User: The target is an oxidoreductase from Bacillales, and the binder is a nanobody, numbered sequentially along its chain.

Target: MTDESSMQLAVDTIIEAEGRIDILINNAGYGSYGAIEDVTIEEAKQQFEVNVFGLARLTQLVLPHMREQRSGRIINTSSMGGRLTTYFGAWYHATKYAVEAFSDALRMEVKEFGIDVSVIEPGGIKTDWGFIAADKLADSAKGGAYEESALKTSEGMKKQYSSNMLSNPIVVTKAISKAINSNKPKPRYLIGFAAKPLVFLHAILPTRLFDKIIKSAS

Starting nanobody: QVQLQESGGGLVQTGGSLRLSCKASGRTFGFFEIAWSRQAPGKQREFVASIIWSTGSTYYSGSVKGRFTVSRDNAKETVYLQMNDLKPEDSAVYYCAAMPLFVISTKGGPLAYWGRGTQVTVSS

Predicted structure:
């Protein structure tokens, strides 16, 4: 994802085979939770390389083709964590906030070329990502000031991701399909467990009250 | 189209080792995240380990960290799961999944490809 020559080769291969590129889906969504002081800068940089810079580089490589075609669809996977953040979510959600800002600017830039940009914003989705994030959180906090809080939050995350409360991953696939196939794709598809209510609450509640709600749900 | 083929499962004694392989056919792993999951009878499938092919970054569940190692072989387009110090609770069907980090196309494409699984049984 961060190898520029490999990205260029992937784009060139499609152009050689098809003569055009109509769809780019940026589906990278890896991250680690942890207190800001516990997550190493190297781990934080890796999250940005995967979630932001890989996405940006591939977009740069694809855009000249879509612009010349005067058509194209770019679908970027963000998160409800690109609209709000949670306890211990600083670095991961920072990357998703960056995807939101990048996508908003891009959408305005490329509209005159007939290119559509859509952001998929999943909430709680039943996937393996939650377990990865929970384990990284617990590991990052060993021996530090946040060890007890991180372990408690990690256990809560694993319980939540083991439950039947979270949305089936098909909701993400369906939203991407809508963005690909609709005549007028939406700029945003906010979907899945808790996404719409939490984004709404984040928008209307005083900051300290929202912090309490998010912290208590951890 | 990507087809995944797991191999290396089998029966092993407690404390033993196995190495699982996941090989793609039809395409390379260039921009994929490759994950191992497992499912024991009567339990939900759980994450074991993953690797991002392009960067080599790895992630492990807490239950296997320190005992299992995921790695890649670029020349063979193969991901390995080295499983050491095996315990009876590690017994499960192990699945390989490949998830494209990007899709560049004229039509879109699948967001995940799954293998058929390989059985690992750890005897007491």
């Amino acid at each position: 994802m961060t190898d520029e020559s490999s990205m260029q080769l992937a784009v060139d291969t499609i152009i050689e085979a098809e003569g055009r590129i109509d769809i780019l889906i940026n589906n990278a969504g890896y991250g680690s939770y942890g207190a800001i002081e516990d997550v190493t800068i190297e781990e934080a940089k890796q999250q940005f390389e995967v979630n932001v810079f890989g996405l940006a580089r591939l977009t740069q490589l694809v855009l000249p083709h879509m612009r010349e075609q005067r058509s194209g669809r770019i679908i970027n996977t963000s998160s409800m964590g690109g609209r709000l953040t949670t306890y211990f979510g600083a670095w991961y959600h920072a990357t998703k906030y960056a995807v939101e800002a990048f996508s908003d600017a891009l959408r305005m830039e490329v509209k005159e070329f007939g290119i559509d940009v859509s952001v998929i914003e999943p909430g709680g989705i039943k996937t393996d990502w939650g377990f990865i994030a929970a384990d990284k959180l617990a590991d990052s906090a060993k021996g530090g000031a946040y060890e007890e809080s991180a372990l408690k939050t990690s256990e809560g995350m694993k319980k939540q991701y083991s439950s039947n409360m979270l949305s089936n991953p098909i909701v993400v696939t369906k939203a991407i399909s809508k963005a690909i196939n609709s005549n007028k794709p939406k700029p945003r598809y906010l979907i899945g467990f808790a996404a719409k209510p939490l984004v709404f609450l984040h928008a209307i509640l005083p900051t300290r009250l929202f912090d309490k709600i998010i912290k208590s749900a951890s | 189209q990507v087809q995944l083929q797991e191999s290396g499962g089998g029966l092993v004694q407690t404390g033993g080792s196995l190495r699982l392989s996941c090989k793609a056919s039809g395409r390379t792993f260039g921009f994929f995240e490759i994950a191992w999951s497992r499912q024991a009878p009567g339990k939900q499938r759980e994450f074991v380990a993953s690797i991002i092919w392009s960067t080599g970054s790895t992630y492990y569940s807490g239950s296997v960290k320190g005992r299992f190692t995921v790695s890649r072989d670029n020349a063979k387009e193969t991901v390995y799961l080295q499983m050491n110090d095996l315990k009876p609770e590690d017994s499960a069907v192990y699945y390989c999944a490949a998830m494209p980090l990007f899709v560049i196309s004229t039509k879109g494409g699948p967001l995940a490809y799954w293998g058929r699984g390989t059985q690992v049984t750890v005897s007491s």

Model: All structures and binding effects here are model predictions, so experiments could show something different.

User: How does predicted affinity change with Pro100Arg and Ile104His in the binder's CDR3?

Model: It falls sharply. In the starting design, Pro100 only grazes the target's Asn27, while Ile104 rests against its Ile21 and Leu58. The variant has no reliable pose. Polar histidine may suit that hydrophobic patch poorly, but arginine could also be responsible.

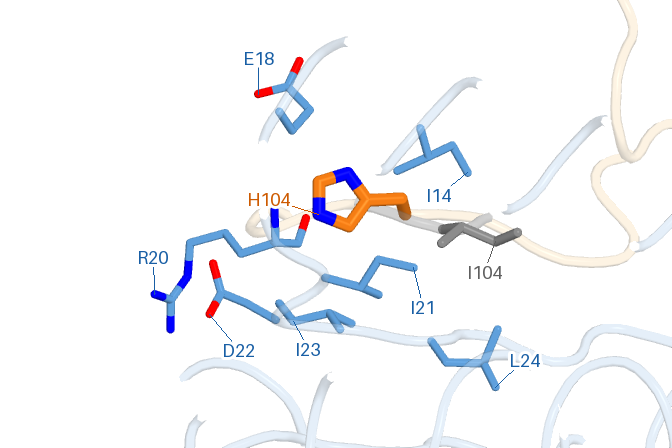
Ile104His near the target's Ile21, Ile23 and Leu24, with the old side chain gray, the new one orange and target residues blue. These views use one predicted model apiece and draw its polar contacts as dashes; the text goes by what most predictions agree on, which may be fewer bonds.

User: How does a variant with Tyr59Ser in CDR2, plus Phe102Val and Thr106Tyr in CDR3, compare with the start?

Model: It probably underperforms, so the start remains the current lead. Tyr59 lies against the target's Tyr30 and Ile132, Phe102 against Leu58, and Thr106 against Glu18 and Arg20. Shrinking two aromatic residues plausibly costs packing, though the uncertain pose leaves the cause open.

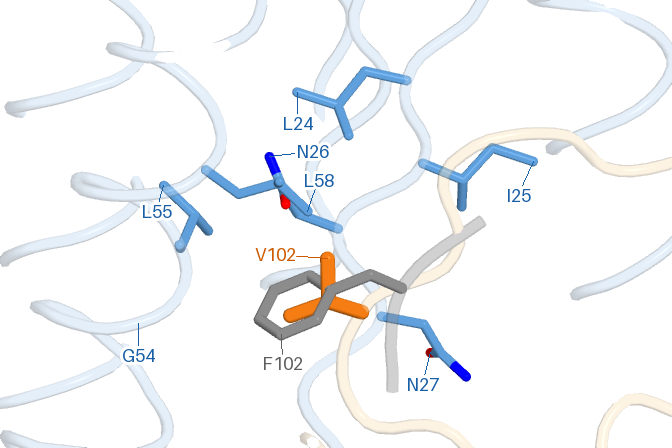
Phe102Val near the target's Asn26, Gly54, Leu55 and Leu58.

User: Would you expect Thr55Ile in CDR2 to help the binder engage the target?

Model: Yes, it should help, and this variant becomes the current lead. Threonine only brushes the target's Gln46, whereas isoleucine packs against Tyr30, Gln46 and Val50. The larger, nonpolar side chain likely covers the tyrosine ring and valine better.

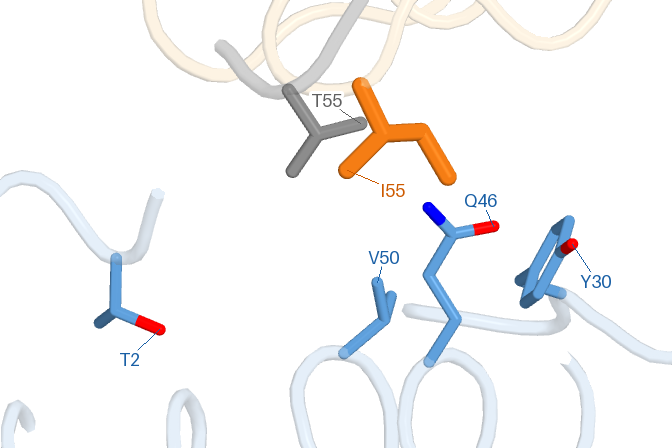
Thr55Ile with the target's Tyr30, Gln46 and Val50.

User: Can I order Tyr59Glu with Ile104Tyr without worrying about losing binding?

Model: No, binding likely drops steeply. The current lead has Tyr59 against the target's Tyr30, Ile132 and Lys136, and Ile104 against Ile21 and Leu58. The variant cannot be placed with confidence. Glutamate removes an aromatic surface and tyrosine may crowd the isoleucine site, so either could contribute.

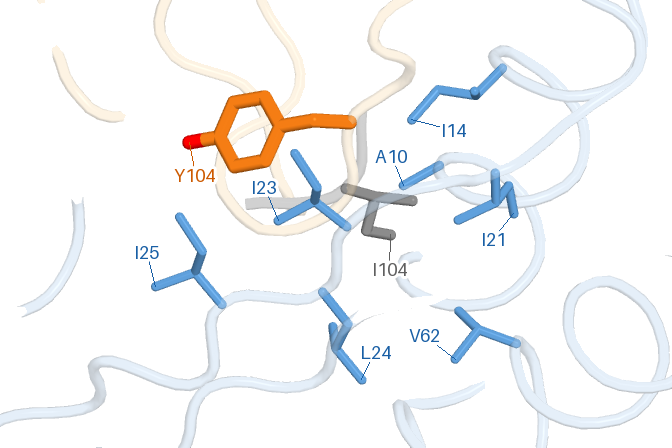
Ile104Tyr among the target's Ile14, Ile21, Leu24 and Val62.

User: What does Met99Lys in CDR3 do to predicted affinity?

Model: It rises, and Lys99 is carried forward. Methionine has no consistent contact with the target, while lysine just reaches its Asp128. Attraction between opposite charges may help, although so faint a contact is thin evidence.

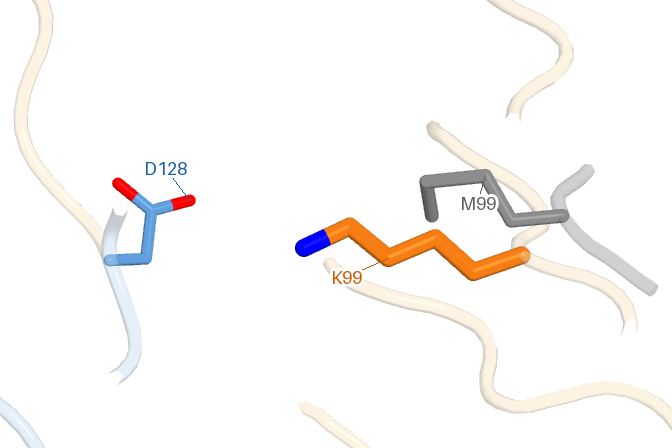
Met99Lys and the target's Asp128.

User: How do Ser105Gly and Gly108Met, both in CDR3, fare against the current lead?

Model: The variant probably outperforms it, and both substitutions stay. Gly105 keeps serine's backbone hydrogen bonds to Asp22 and Ile23 in a target strand. Gly108 hardly meets Ile23 and Ile180, but methionine settles against Ile176, Ser177 and Ile180 on a target helix. That added packing may outweigh a lost salt bridge between the binder's Arg45 and the target's Asp128, though neither substitution is tested alone.

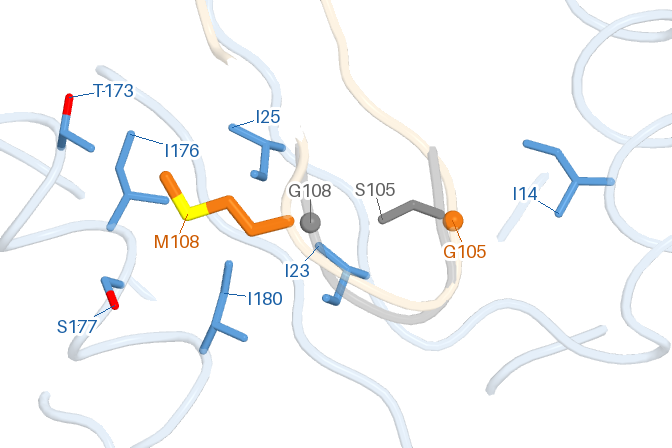
Gly108Met and Ser105Gly near the target's Ile23, Ile176, Ser177 and Ile180.

User: Should Ser57Ile in CDR2 help engagement?

Model: No, predicted engagement is about the same, so Ser57 stays. Serine skims the target's Tyr30 and Gln46, and isoleucine packs against both. The contacts don't explain why this brings no gain.

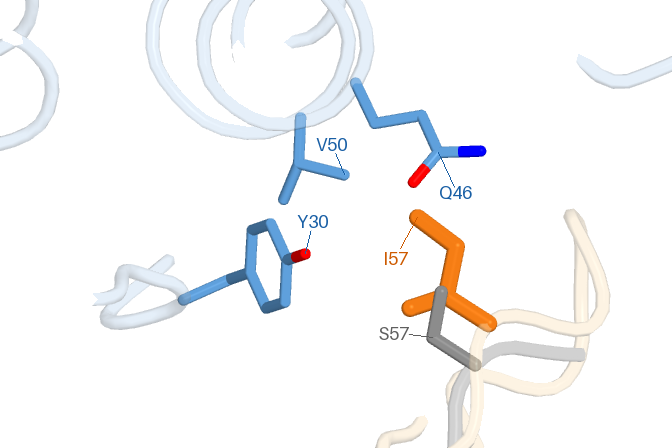
Ser57Ile with the target's Tyr30, Gln46 and Val50.

User: Could I order Gly30Tyr in CDR1 with Ile104Thr and Gly105Ile and keep binding?

Model: No, a large loss is predicted. In the current lead, Gly30 makes no lasting contact, Ile104 meets the target's Ile21 and Leu58, and Gly105 pairs with the backbone of Asp22 and Ile23. No dependable pose emerges for the variant. Threonine offers less hydrophobic surface and a branched residue at 105 may disturb the pairing, but the effects cannot be separated.

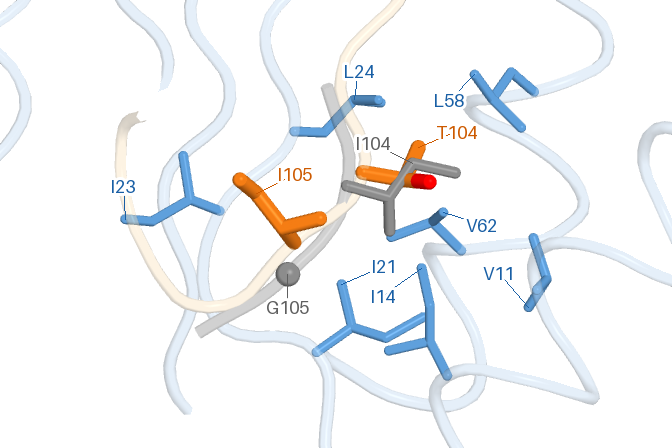
Ile104Thr and Gly105Ile near the target's Ile14, Ile21, Ile23 and Leu58.

User: Describe the change in predicted affinity from Pro100Val, Val103Gln and Thr106Leu in CDR3.

Model: It rises, making this variant the current lead. Where proline grazes the target's Asn27, Val100 forms a backbone hydrogen bond to it, perhaps because valine has the amide hydrogen that proline lacks. Gln103 preserves valine's backbone bonds and packing with Ile25. Leu106 lies against Glu18 and Arg20, whereas threonine in the previous lead meets only Glu18.

The binder's Ile104 also trades the target's Ile21 for Ala10, Val11 and Leu24. The loop seems to seat better overall, and no single substitution can take the credit.

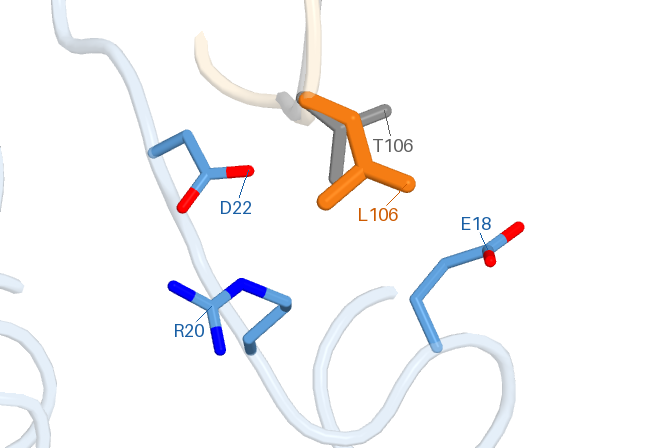
Thr106Leu with the target's Glu18, Arg20 and Asp22.

User: How does Gly105His alone compare with the current lead?

Model: It probably underperforms by a wide margin. The backbone bonds to the target's Asp22 and Ile23 survive, but contacts shift elsewhere. The binder's Phe47 leaves Asp128, Ile55 leaves Val50, and Tyr59 loses a hydrogen bond to Tyr30. New contacts with the target's Asp3 and Trp129 apparently fail to compensate. Since serine and glycine both fit at 105, histidine's bulk may be displacing the binder.

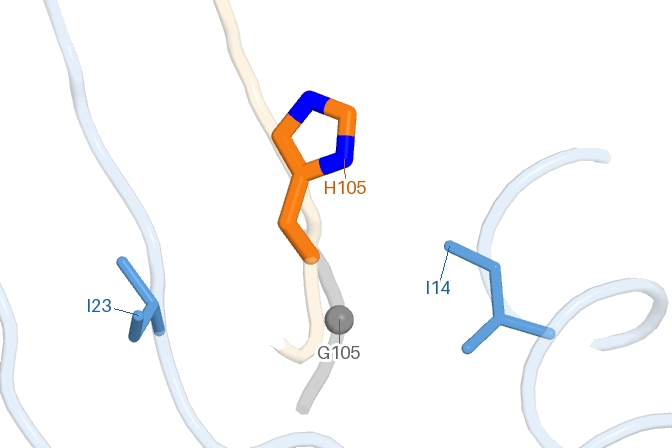
Gly105His beside the target's Ile14 and Ile23.

User: Would you expect Leu101Glu in CDR3 to aid engagement?

Model: No, it should hinder engagement. Glutamate keeps leucine's backbone bonds to the target's Asn27 and Ala28. However, the binder's Ser57 loses its hydrogen bond to Gln46 and Tyr59 loses its hold on Tyr30, even as Ile55 gains packing on Tyr30 and Leu111 on Thr173. A charge may be poorly accommodated beside this target loop.

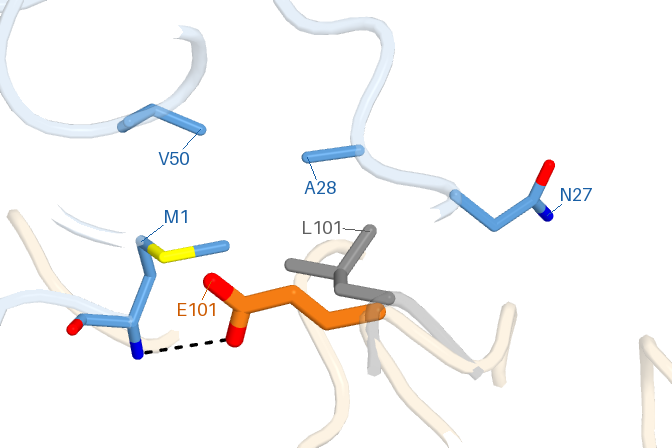
Leu101Glu near the target's Asn27, Ala28 and Val50.

User: Can I order Lys99Asp without risking binding?

Model: No, binding is expected to drop sharply. Lys99 now only lightly touches the target's Asn27 and Gly29, and the aspartate variant has no trustworthy pose. Those light contacts don't explain the loss. Lysine also ranks above methionine, which suggests a preference for positive charge, possibly because of the target's Asp128.

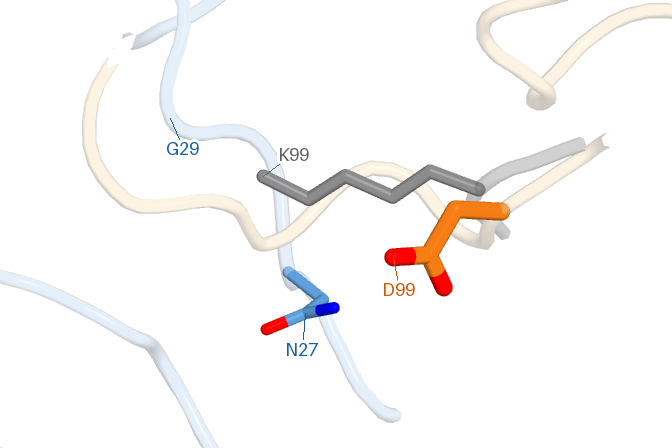
Lys99Asp laid onto the earlier design's pose, with the target's Asn27 and Gly29.

User: What happens to predicted affinity with Gln103Val, Gly105Leu and Met108Gly?

Model: It falls steeply. Val103 retains the bonds and packing with the target's Ile25, but Leu105 loses the backbone pairing with Asp22 and Ile23. Gly108 gives up methionine's contacts with Ile25, Thr173, Ile176, Ser177 and Ile180. The binder's Phe47, Ile55 and Ile104 also shed contacts, while new ones form with the target's Ala28 and Trp129. Earlier leads carry Val103, so the other two substitutions are the likelier causes.

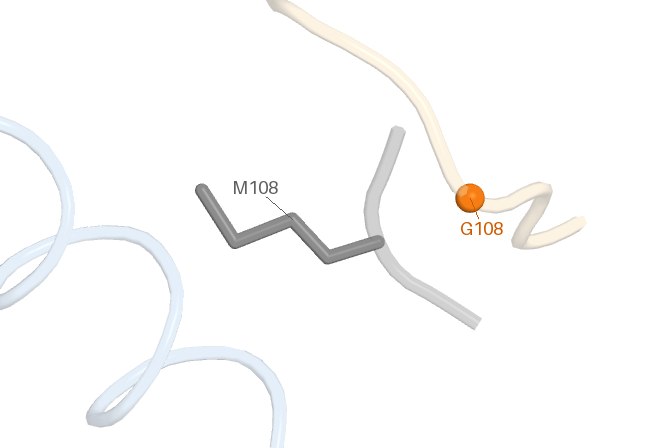
Met108Gly, with the old binder laid onto the new pose and no target residue close enough to draw.

User: How does Leu101Asn with Gly105Tyr measure up to the current lead?

Model: It probably falls far short and is not kept. Leu101 bonds to the backbone of the target's Asn27 and Ala28, and Gly105 to that of Asp22 and Ile23. The variant's placement is uncertain, but the result fits the earlier losses with a polar residue at 101 or a bulky one at 105.

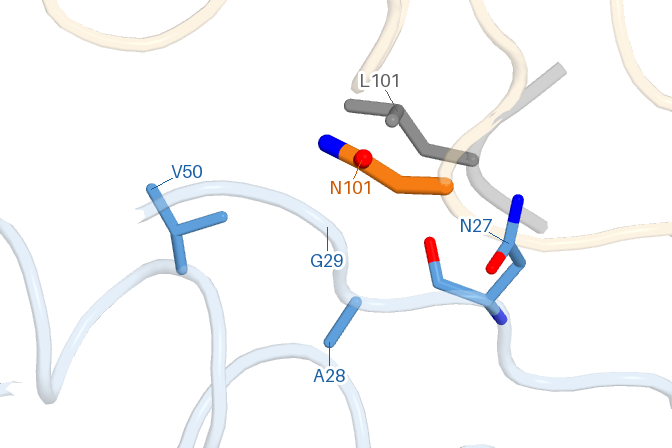
Leu101Asn near the target's Asn27, Ala28, Gly29 and Val50.

User: Which design is best overall, and what does this target want?

Model: The best carries Thr55Ile, Met99Lys, Pro100Val, Val103Gln, Ser105Gly, Thr106Leu and Gly108Met. It has a confidently modelled interface and is predicted to bind far better than the start.

Final nanobody: QVQLQESGGGLVQTGGSLRLSCKASGRTFGFFEIAWSRQAPGKQREFVASIIWSIGSTYYSGSVKGRFTVSRDNAKETVYLQMNDLKPEDSAVYYCAAKVLFQIGLKMGPLAYWGRGTQVTVSS

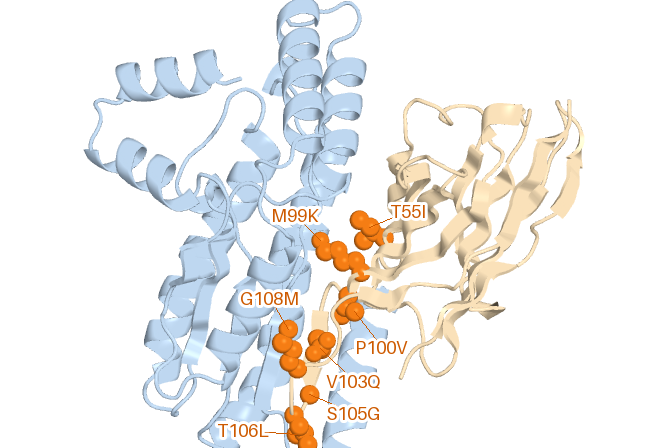
The final complex, with the target pale blue, the binder pale orange and side chains that differ from the start as orange spheres.

The predictions favor a CDR3 whose backbone, at positions 100, 101, 103 and 105, bonds along the target from Asp22 to Ala28. Hydrophobic side chains flank that pairing: the binder's Phe102 meets Met7, Leu55 and Leu58, Ile104 meets Ala10, Val11, Ile14, Leu24 and Leu58, and Met108 meets Ile25 and the helix around Ile176. Leu106 rests on Glu18 and Arg20, and position 103 accepts valine or glutamine.

Outside CDR3, they favor nonpolar isoleucine at 55 against the target's Val50 and aromatic tyrosine at 59 against Tyr30, Ile132 and Lys136. The binder's Phe31, Phe47 and Ile52 add packing, and its Lys65 forms a salt bridge with Asp139.

They also favor lysine at 99, leucine at 101 and a very small residue at 105. The clearest things to avoid are acidic residues at 99 or 101 and bulk at 105. Replacing Tyr59, Phe102, Ile104 or Met108 also looks risky, though that evidence comes only from combined substitutions.